A tyrosine in a loop marked out an otherwise largely strand-built site on the target, a DUF1259 domain-containing protein from Planococcus. The binder was a helical miniprotein of 66 residues. All structures and binding outcomes described here were computed predictions, not measurements.

Target sequence: MENLEAALKSEVEKVGSLFHAETDYQSGKVIVKKNRTLEISMYSNCFTCTLDHDISFEDFSATGTAFNKAEIMLLPEEYPAFTYALSNHSIPFPPHFRQWLNVNPHLISICLETTESPEHFANRLSTALNVLEV

Starting binder: SVRKRIYVNIEMLIFLIDKNGLADEFAEKLKKLVEKFKKSDSDDEYDKLYEEVIKLYSEIEEALKN

Modelled complex:
Amino acid sequence: MENLEAALKSEVEKVGSLFHAETDYQSGKVIVKKNRTLEISMYSNCFTCTLDHDISFEDFSATGTAFNKAEIMLLPEEYPAFTYALSNHSIPFPPHFRQWLNVNPHLISICLETTESPEHFANRLSTALNVLEV
Amino acid sequence: SVRKRIYVNIEMLIFLIDKNGLADEFAEKLKKLVEKFKKSDSDDEYDKLYEEVIKLYSEIEEALKN
């Protein structure tokens, strides 16, 4: 019977603003509703698809931190610029964050897990996502 | 998530088979793969599906060489 508005409304609004996206609350998690349309070249064909970003925040604490998760689907050529934007952001990753890569045919994904304020995570990630908008 | 990655790959496989006129050769394999995907809900099942996805890409790649 927790009320997201009673507990975390301001933080959720900041996160939604940073991503320019609506948020939703599901099973104790805040979910960012943001997607991208990709054109994937494979075997002289061009495949177009729209993929939802997998971005969520949970385990909100009284000190203003949460467990923040993301999985971002990238074209292989986008990886250097995206990861550079993450690592060179003015808000550094917190201690003990996790970052790993999943390699898939014609796509890669970068996964992030941090414990920090949702605003810090969203600031860093949204900046990196903006690199993909070129 | 693993499920999202498998879904995207299934969509790409469907596209490739259709675009390259390979439906007669691959439609039944693809239908079975899609049915398995719809029934799957565990990491172990997704790992097996991913192996099938990779195998099907390899078979399509070989078919395109001919």

## Round 1: R5E/I54K

R5E/I54K was predicted to render the binder less potent at binding the target. It reversed a charge on helix 1 and put a charged side chain in place of a hydrophobic one on helix 3. Neither design could be placed reliably on the target, so contacts offered no explanation. The starting design remained the baseline, the design to beat.

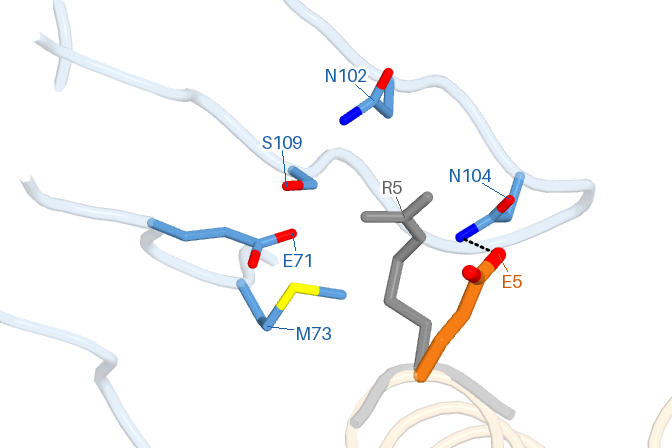
R5E near target E71, M73, N102 and N104, with the old side chain gray, the new one orange and target residues blue. Here and below, any dashes link polar atoms that lie close in one sampled model; only those that persist from model to model count as bonds in the text.

## Round 2: D47R

With D47R applied, modelled binding was greatly enhanced. The binder now took up a defined position, yet its new arginine on helix 3 made no lasting contact with the target. The charge reversal may have acted indirectly, through the binder's fold or longer-range electrostatics. D47R entered the baseline.

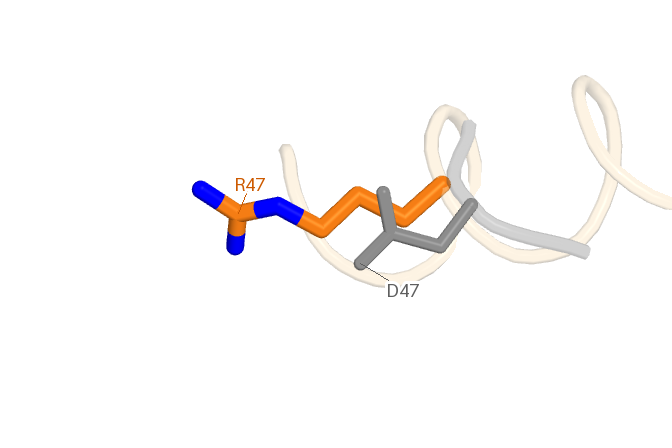
D47R, with no target residue near enough to draw.

## Round 3: R5F/E11D/N20Q

Variant R5F/E11D/N20Q behaved as a compromised binder in the prediction and was dropped. On helix 1, R5 had rested against target N102 and N104, and phenylalanine also reached M73, V103, L107 and S109. Binder Q20 gained a hydrogen bond to the backbone of target Y43. However, the shorter D11 only grazed target F47, where E11 had packed, and binder L16 left target M42. The losses may have outweighed the gains, though no single mutation could be blamed.

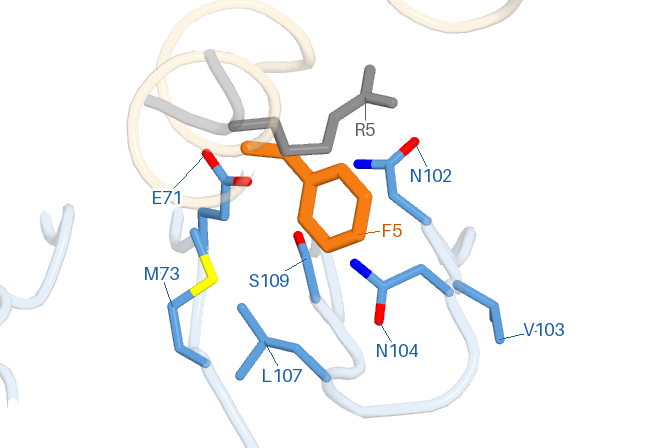
R5F among target M73, N102, V103, N104, L107 and S109.

## Round 4: K4Q

Per the model, K4Q probably left recognition of the target intact. Glutamine on helix 1 kept lysine's hydrogen bond to the backbone of target D52, but traded the salt bridge with D54 and packing against M73 for packing against L51 and D52. A new salt bridge between binder R5 and target E71 may have helped compensate. The baseline stood.

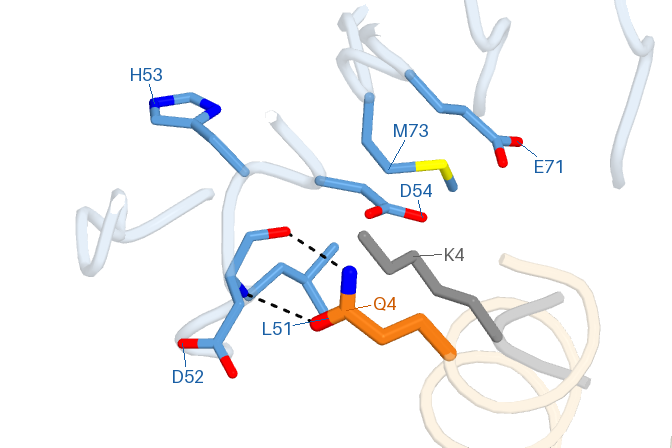
K4Q beside target L51, D52, D54 and M73.

## Round 5: K4Q/Y7R/V34I

Placed in the baseline, K4Q/Y7R/V34I seemed favorable to predicted binding and was carried forward. On helix 1, Y7 had leaned on target L51, whereas arginine hydrogen-bonded to the backbone of target T50. Binder Q4 sat much as in round 4 but also touched target M73, and position 34 on helix 2 stayed out of the interface. Since K4Q alone had been neutral, the gain presumably needed Y7R, V34I or both.

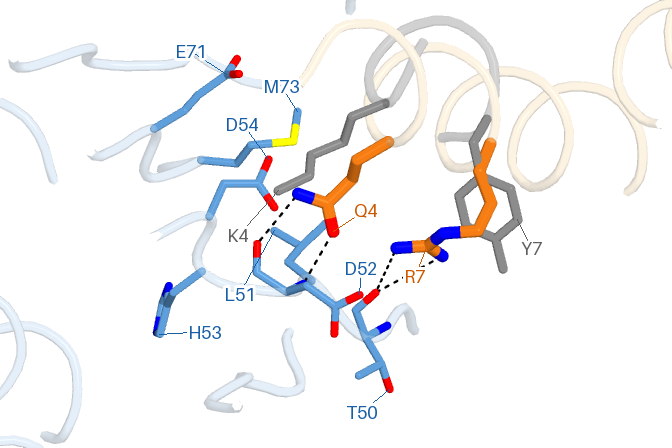
K4Q/Y7R along target T50, L51, D52 and M73.

## Round 6: N9A/K65A

The model estimated that N9A/K65A boosted binding, and both mutations joined the baseline. Binder A9 lay against target P105, as asparagine had, while position 65 on helix 3 had no regular partner before or after. Binder M12 gained packing with target P105 and H106, and the backbone of binder R5 hydrogen-bonded to target N104. A small, helix-favoring alanine may have let helix 1 settle against this loop, but neither mutation was tested alone.

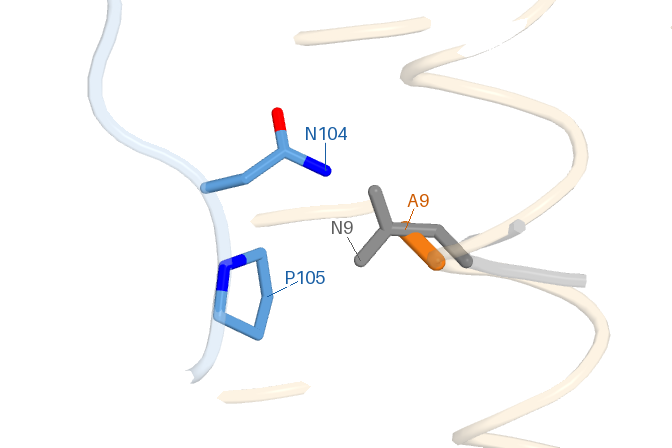
N9A next to target N104 and P105.

## Round 7: M12F

M12F rendered the binder far less potent in the model and was discarded. Methionine on helix 1 had nestled among target M42, F47, P105, H106 and L107; with phenylalanine, no reliable placement emerged. A rigid ring probably could not fit a space that suited a flexible chain.

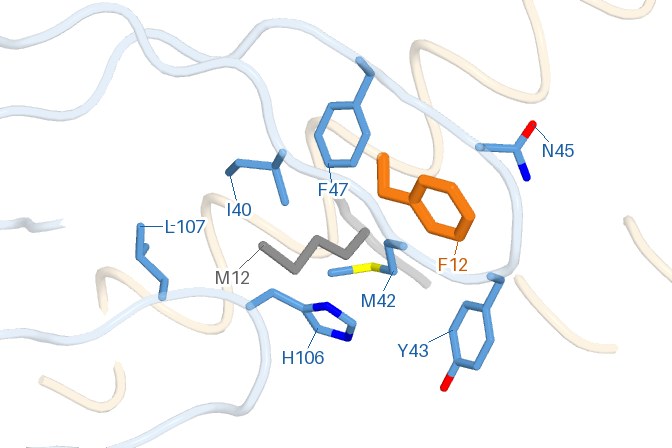
M12F amid target M42, F47, H106 and L107.

## Round 8: M12H

With M12H applied, predicted binding was sharply reduced, so methionine stayed. Histidine kept target F47 and reached I40, but lost M42, P105, H106 and L107. Binder F15 also parted from target M42. Like phenylalanine, this ring seemed the wrong shape, and its polarity probably suited the largely hydrophobic patch poorly.

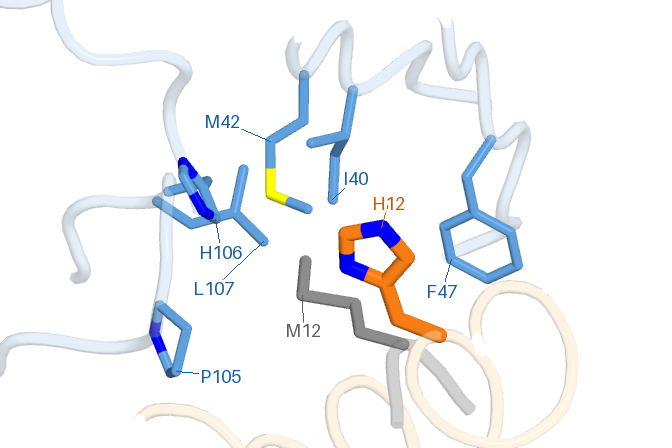
M12H with target I40, M42, F47, P105, H106 and L107.

## Round 9: E61V

Variant E61V was modelled as a weaker binder and was not kept. Glutamate on helix 3 had hydrogen-bonded to target Y43, which valine could only rest against. Binder A9 also lost target P105, and contacts with target N104 thinned. The penalty may have reflected this wider loosening as well as the missing polar group.

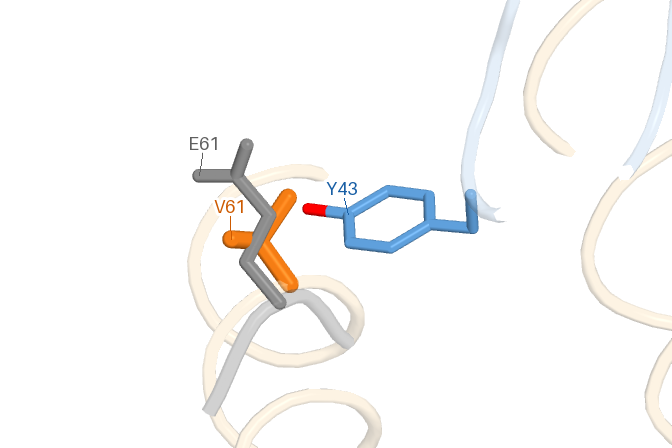
E61V beside target Y43.

## Round 10: Y50F

Per the model, Y50F probably enhanced recognition of the target, and it entered the baseline. Removing the hydroxyl on helix 3 ended hydrogen bonds to target N104 and the V103 backbone, while the ring stayed against N104. Binder R5 gained a hydrogen bond to that asparagine, and binder V8 gained packing with target C49 and M73. The hydroxyl may have stood in the way of a better arrangement.

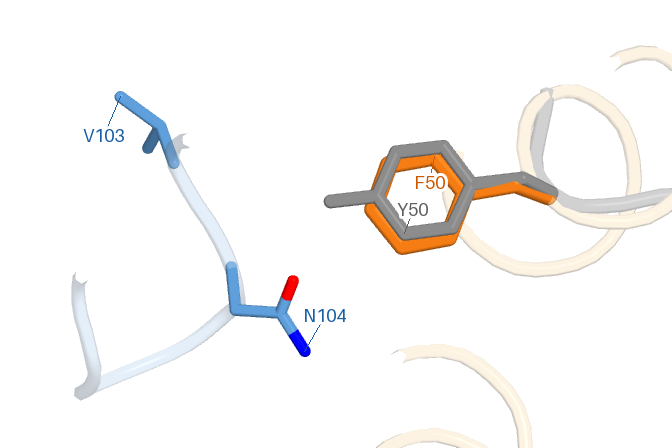
Y50F near target V103 and N104.

## Round 11: E61D

E61D appeared inconsequential for predicted binding, and the baseline kept glutamate. The shorter aspartate still hydrogen-bonded to target Y43, although binder L16 lost touch with that ring. Unlike valine, a carboxylate of either length seemed adequate here.

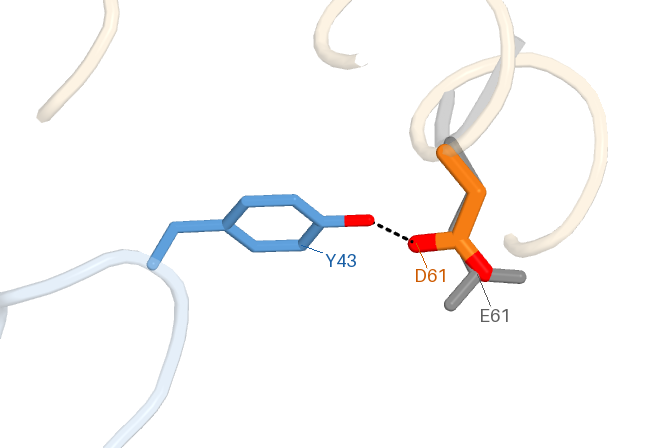
E61D next to target Y43.

## Round 12: Q4M/A9H/L64H

The model estimated that Q4M/A9H/L64H greatly diminished binding, and it was rejected. Binder Q4 had hydrogen-bonded to the backbone of target D52, A9 had skimmed target N104 and P105, and L64 on helix 3 had leaned on target Y43. The variant had no dependable placement, leaving a lost hydrogen bond, crowding at the loop and poorer hydrophobic packing all possible causes.

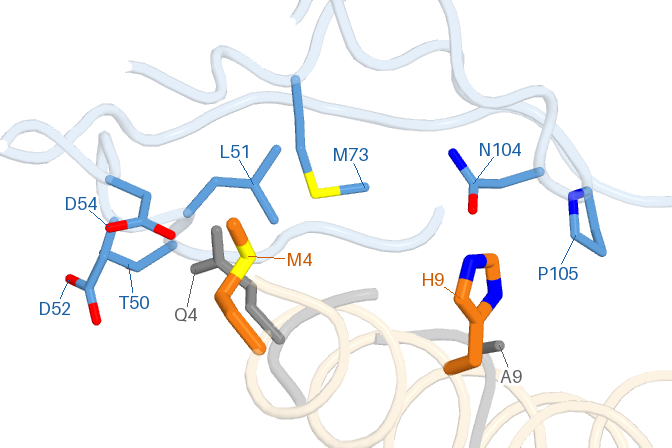
Q4M/A9H with target L51, D52, M73, N104 and P105.

## Round 13: N20G

N20G was predicted to make the binder neither more nor less potent, and was not adopted. Neither residue at this helix 1 position engaged the target consistently. The hydrogen bond from binder E61 to target Y43 disappeared without evident cost, suggesting that its loss alone did not explain round 9.

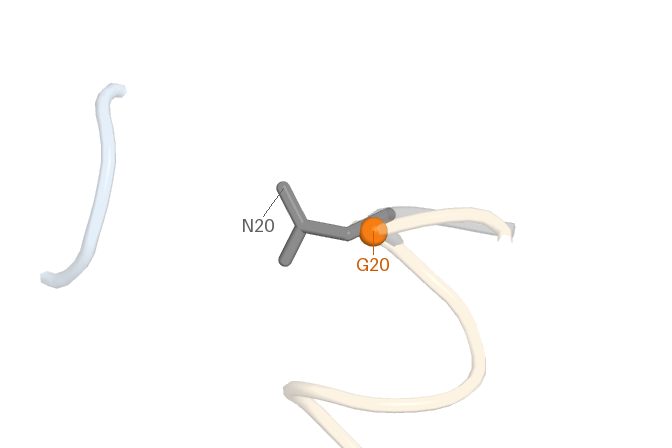
N20G, with no target residue within drawing range.

## Round 14: Q4M/F15H/L64I

With Q4M/F15H/L64I applied, computed binding fell steeply, and the baseline stood. F15 on helix 1 had covered target M42, N45, C46 and F47. The binder now lay differently, with H15 on target M73, M4 on target H106, and I64 off the interface. Losing the hydrophobic phenyl ring could have unseated it, but so could the accompanying mutations.

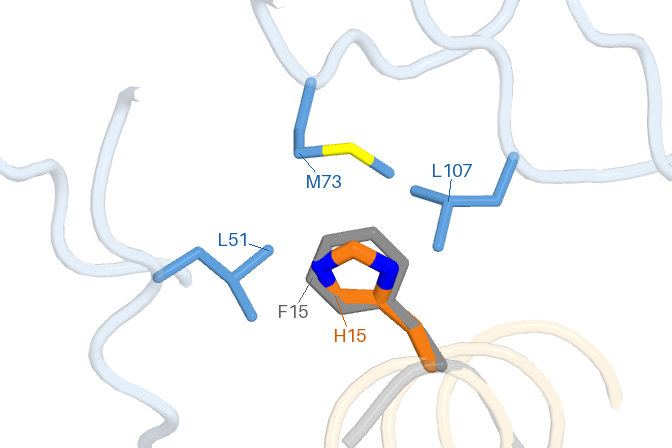
F15H near target L51, M73 and L107, with the baseline binder laid onto the variant's pose.

## Round 15: V2K/Q4I/M12F

Variant V2K/Q4I/M12F behaved as a severely compromised binder in the model and was set aside. No trustworthy complex emerged. Binder V2 had only brushed target E71, while isoleucine lacked the amide of binder Q4. M12F had been similarly damaging alone in an earlier baseline, so it was probably sufficient here.

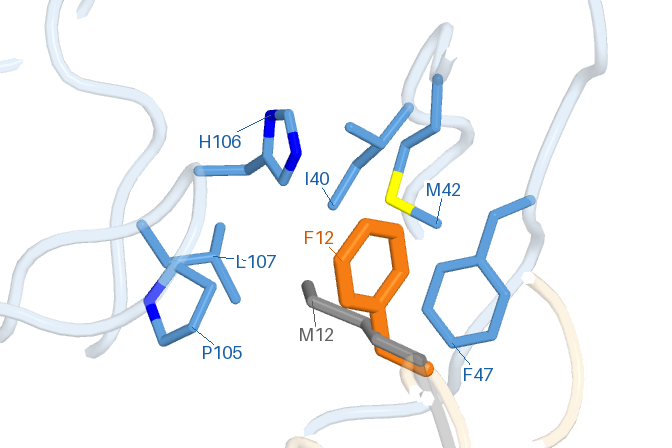
M12F among target M42, F47, P105, H106 and L107, with the variant laid onto the baseline's pose.

## Round 16: E35A/E61D

E35A/E61D seemed unfavorable to predicted binding and was not retained. Binder D61 still hydrogen-bonded to target Y43, and position 35 on helix 2 held no stable target contact in either form. E61D alone had been neutral, implicating E35A or the combination, but the contacts did not show why.

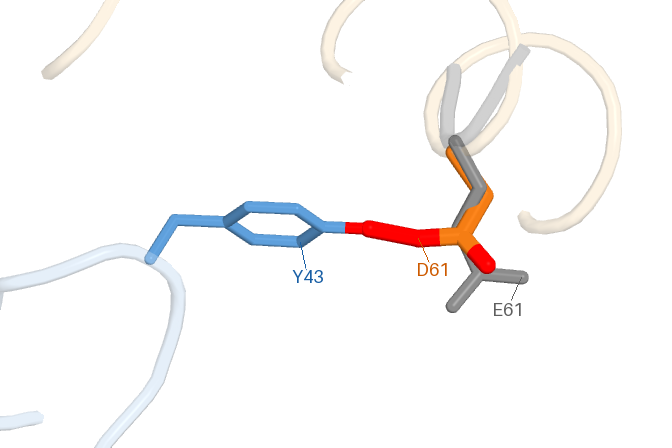
E61D alongside target Y43.

## Round 17: R5N/M12I/L16F

The model estimated that R5N/M12I/L16F drastically diminished binding, leaving the baseline unchanged. The binder shifted across the site. Its residue 5 gave up hydrogen bonds with target V103 and N104 to lie on I40 and M42, while its residue 16 moved from target M42 and Y43 to C49 and L51. Binder I12 kept target F47 and L107 but left P105 and H106. The effects of these helix 1 mutations could not be separated.

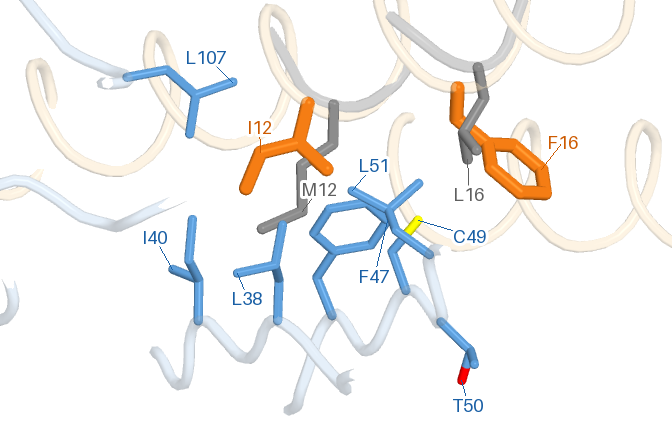
M12I/L16F near target F47, C49, L51 and L107, with the baseline binder laid onto the variant's pose.

## What the predictions favored

The best design came from round 10 and carried K4Q/Y7R/N9A/V34I/D47R/Y50F/K65A. It had a confidently modelled interface and was predicted to bind far better than the start.

Final binder: SVRQRIRVAIEMLIFLIDKNGLADEFAEKLKKLIEKFKKSDSDDEYRKLFEEVIKLYSEIEEALAN

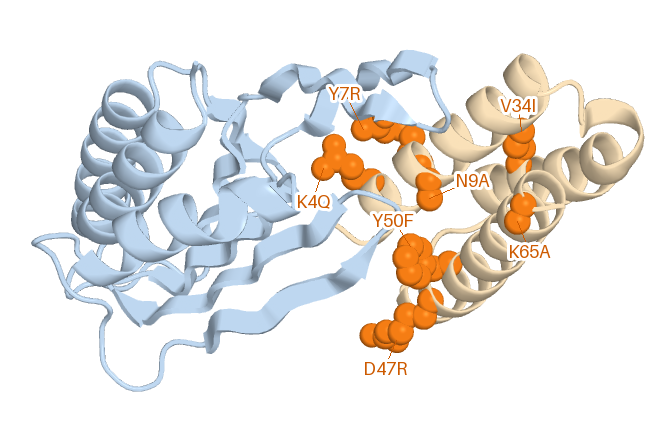
The final complex, with the target pale blue, the binder pale orange and side chains that differ from the start as orange spheres.

The predictions favored a hydrophobic face on binder helix 1, made of V8, M12, F15 and L16, over target M42, F47, M73 and L107. Flexible methionine suited position 12. Nearby, polar binder residues Q4, R5 and R7 hydrogen-bonded to the target backbone at D52, V103 and T50, respectively, and a small residue at position 9 was accommodated beside target P105.

On binder helix 3, the models preferred phenylalanine to tyrosine at position 50, against target N104, and strongly preferred arginine to aspartate at position 47, outside the interface. Binder I54 and Y57 covered target P105, while a carboxylate at position 61 and leucine at 64 met target Y43.

The predictions argued most clearly against rings at binder position 12, and also against valine at 61. Hydrophobic replacements for Q4 and substitutions of R5 or F15 also fared badly, though they were only ever tried alongside other mutations.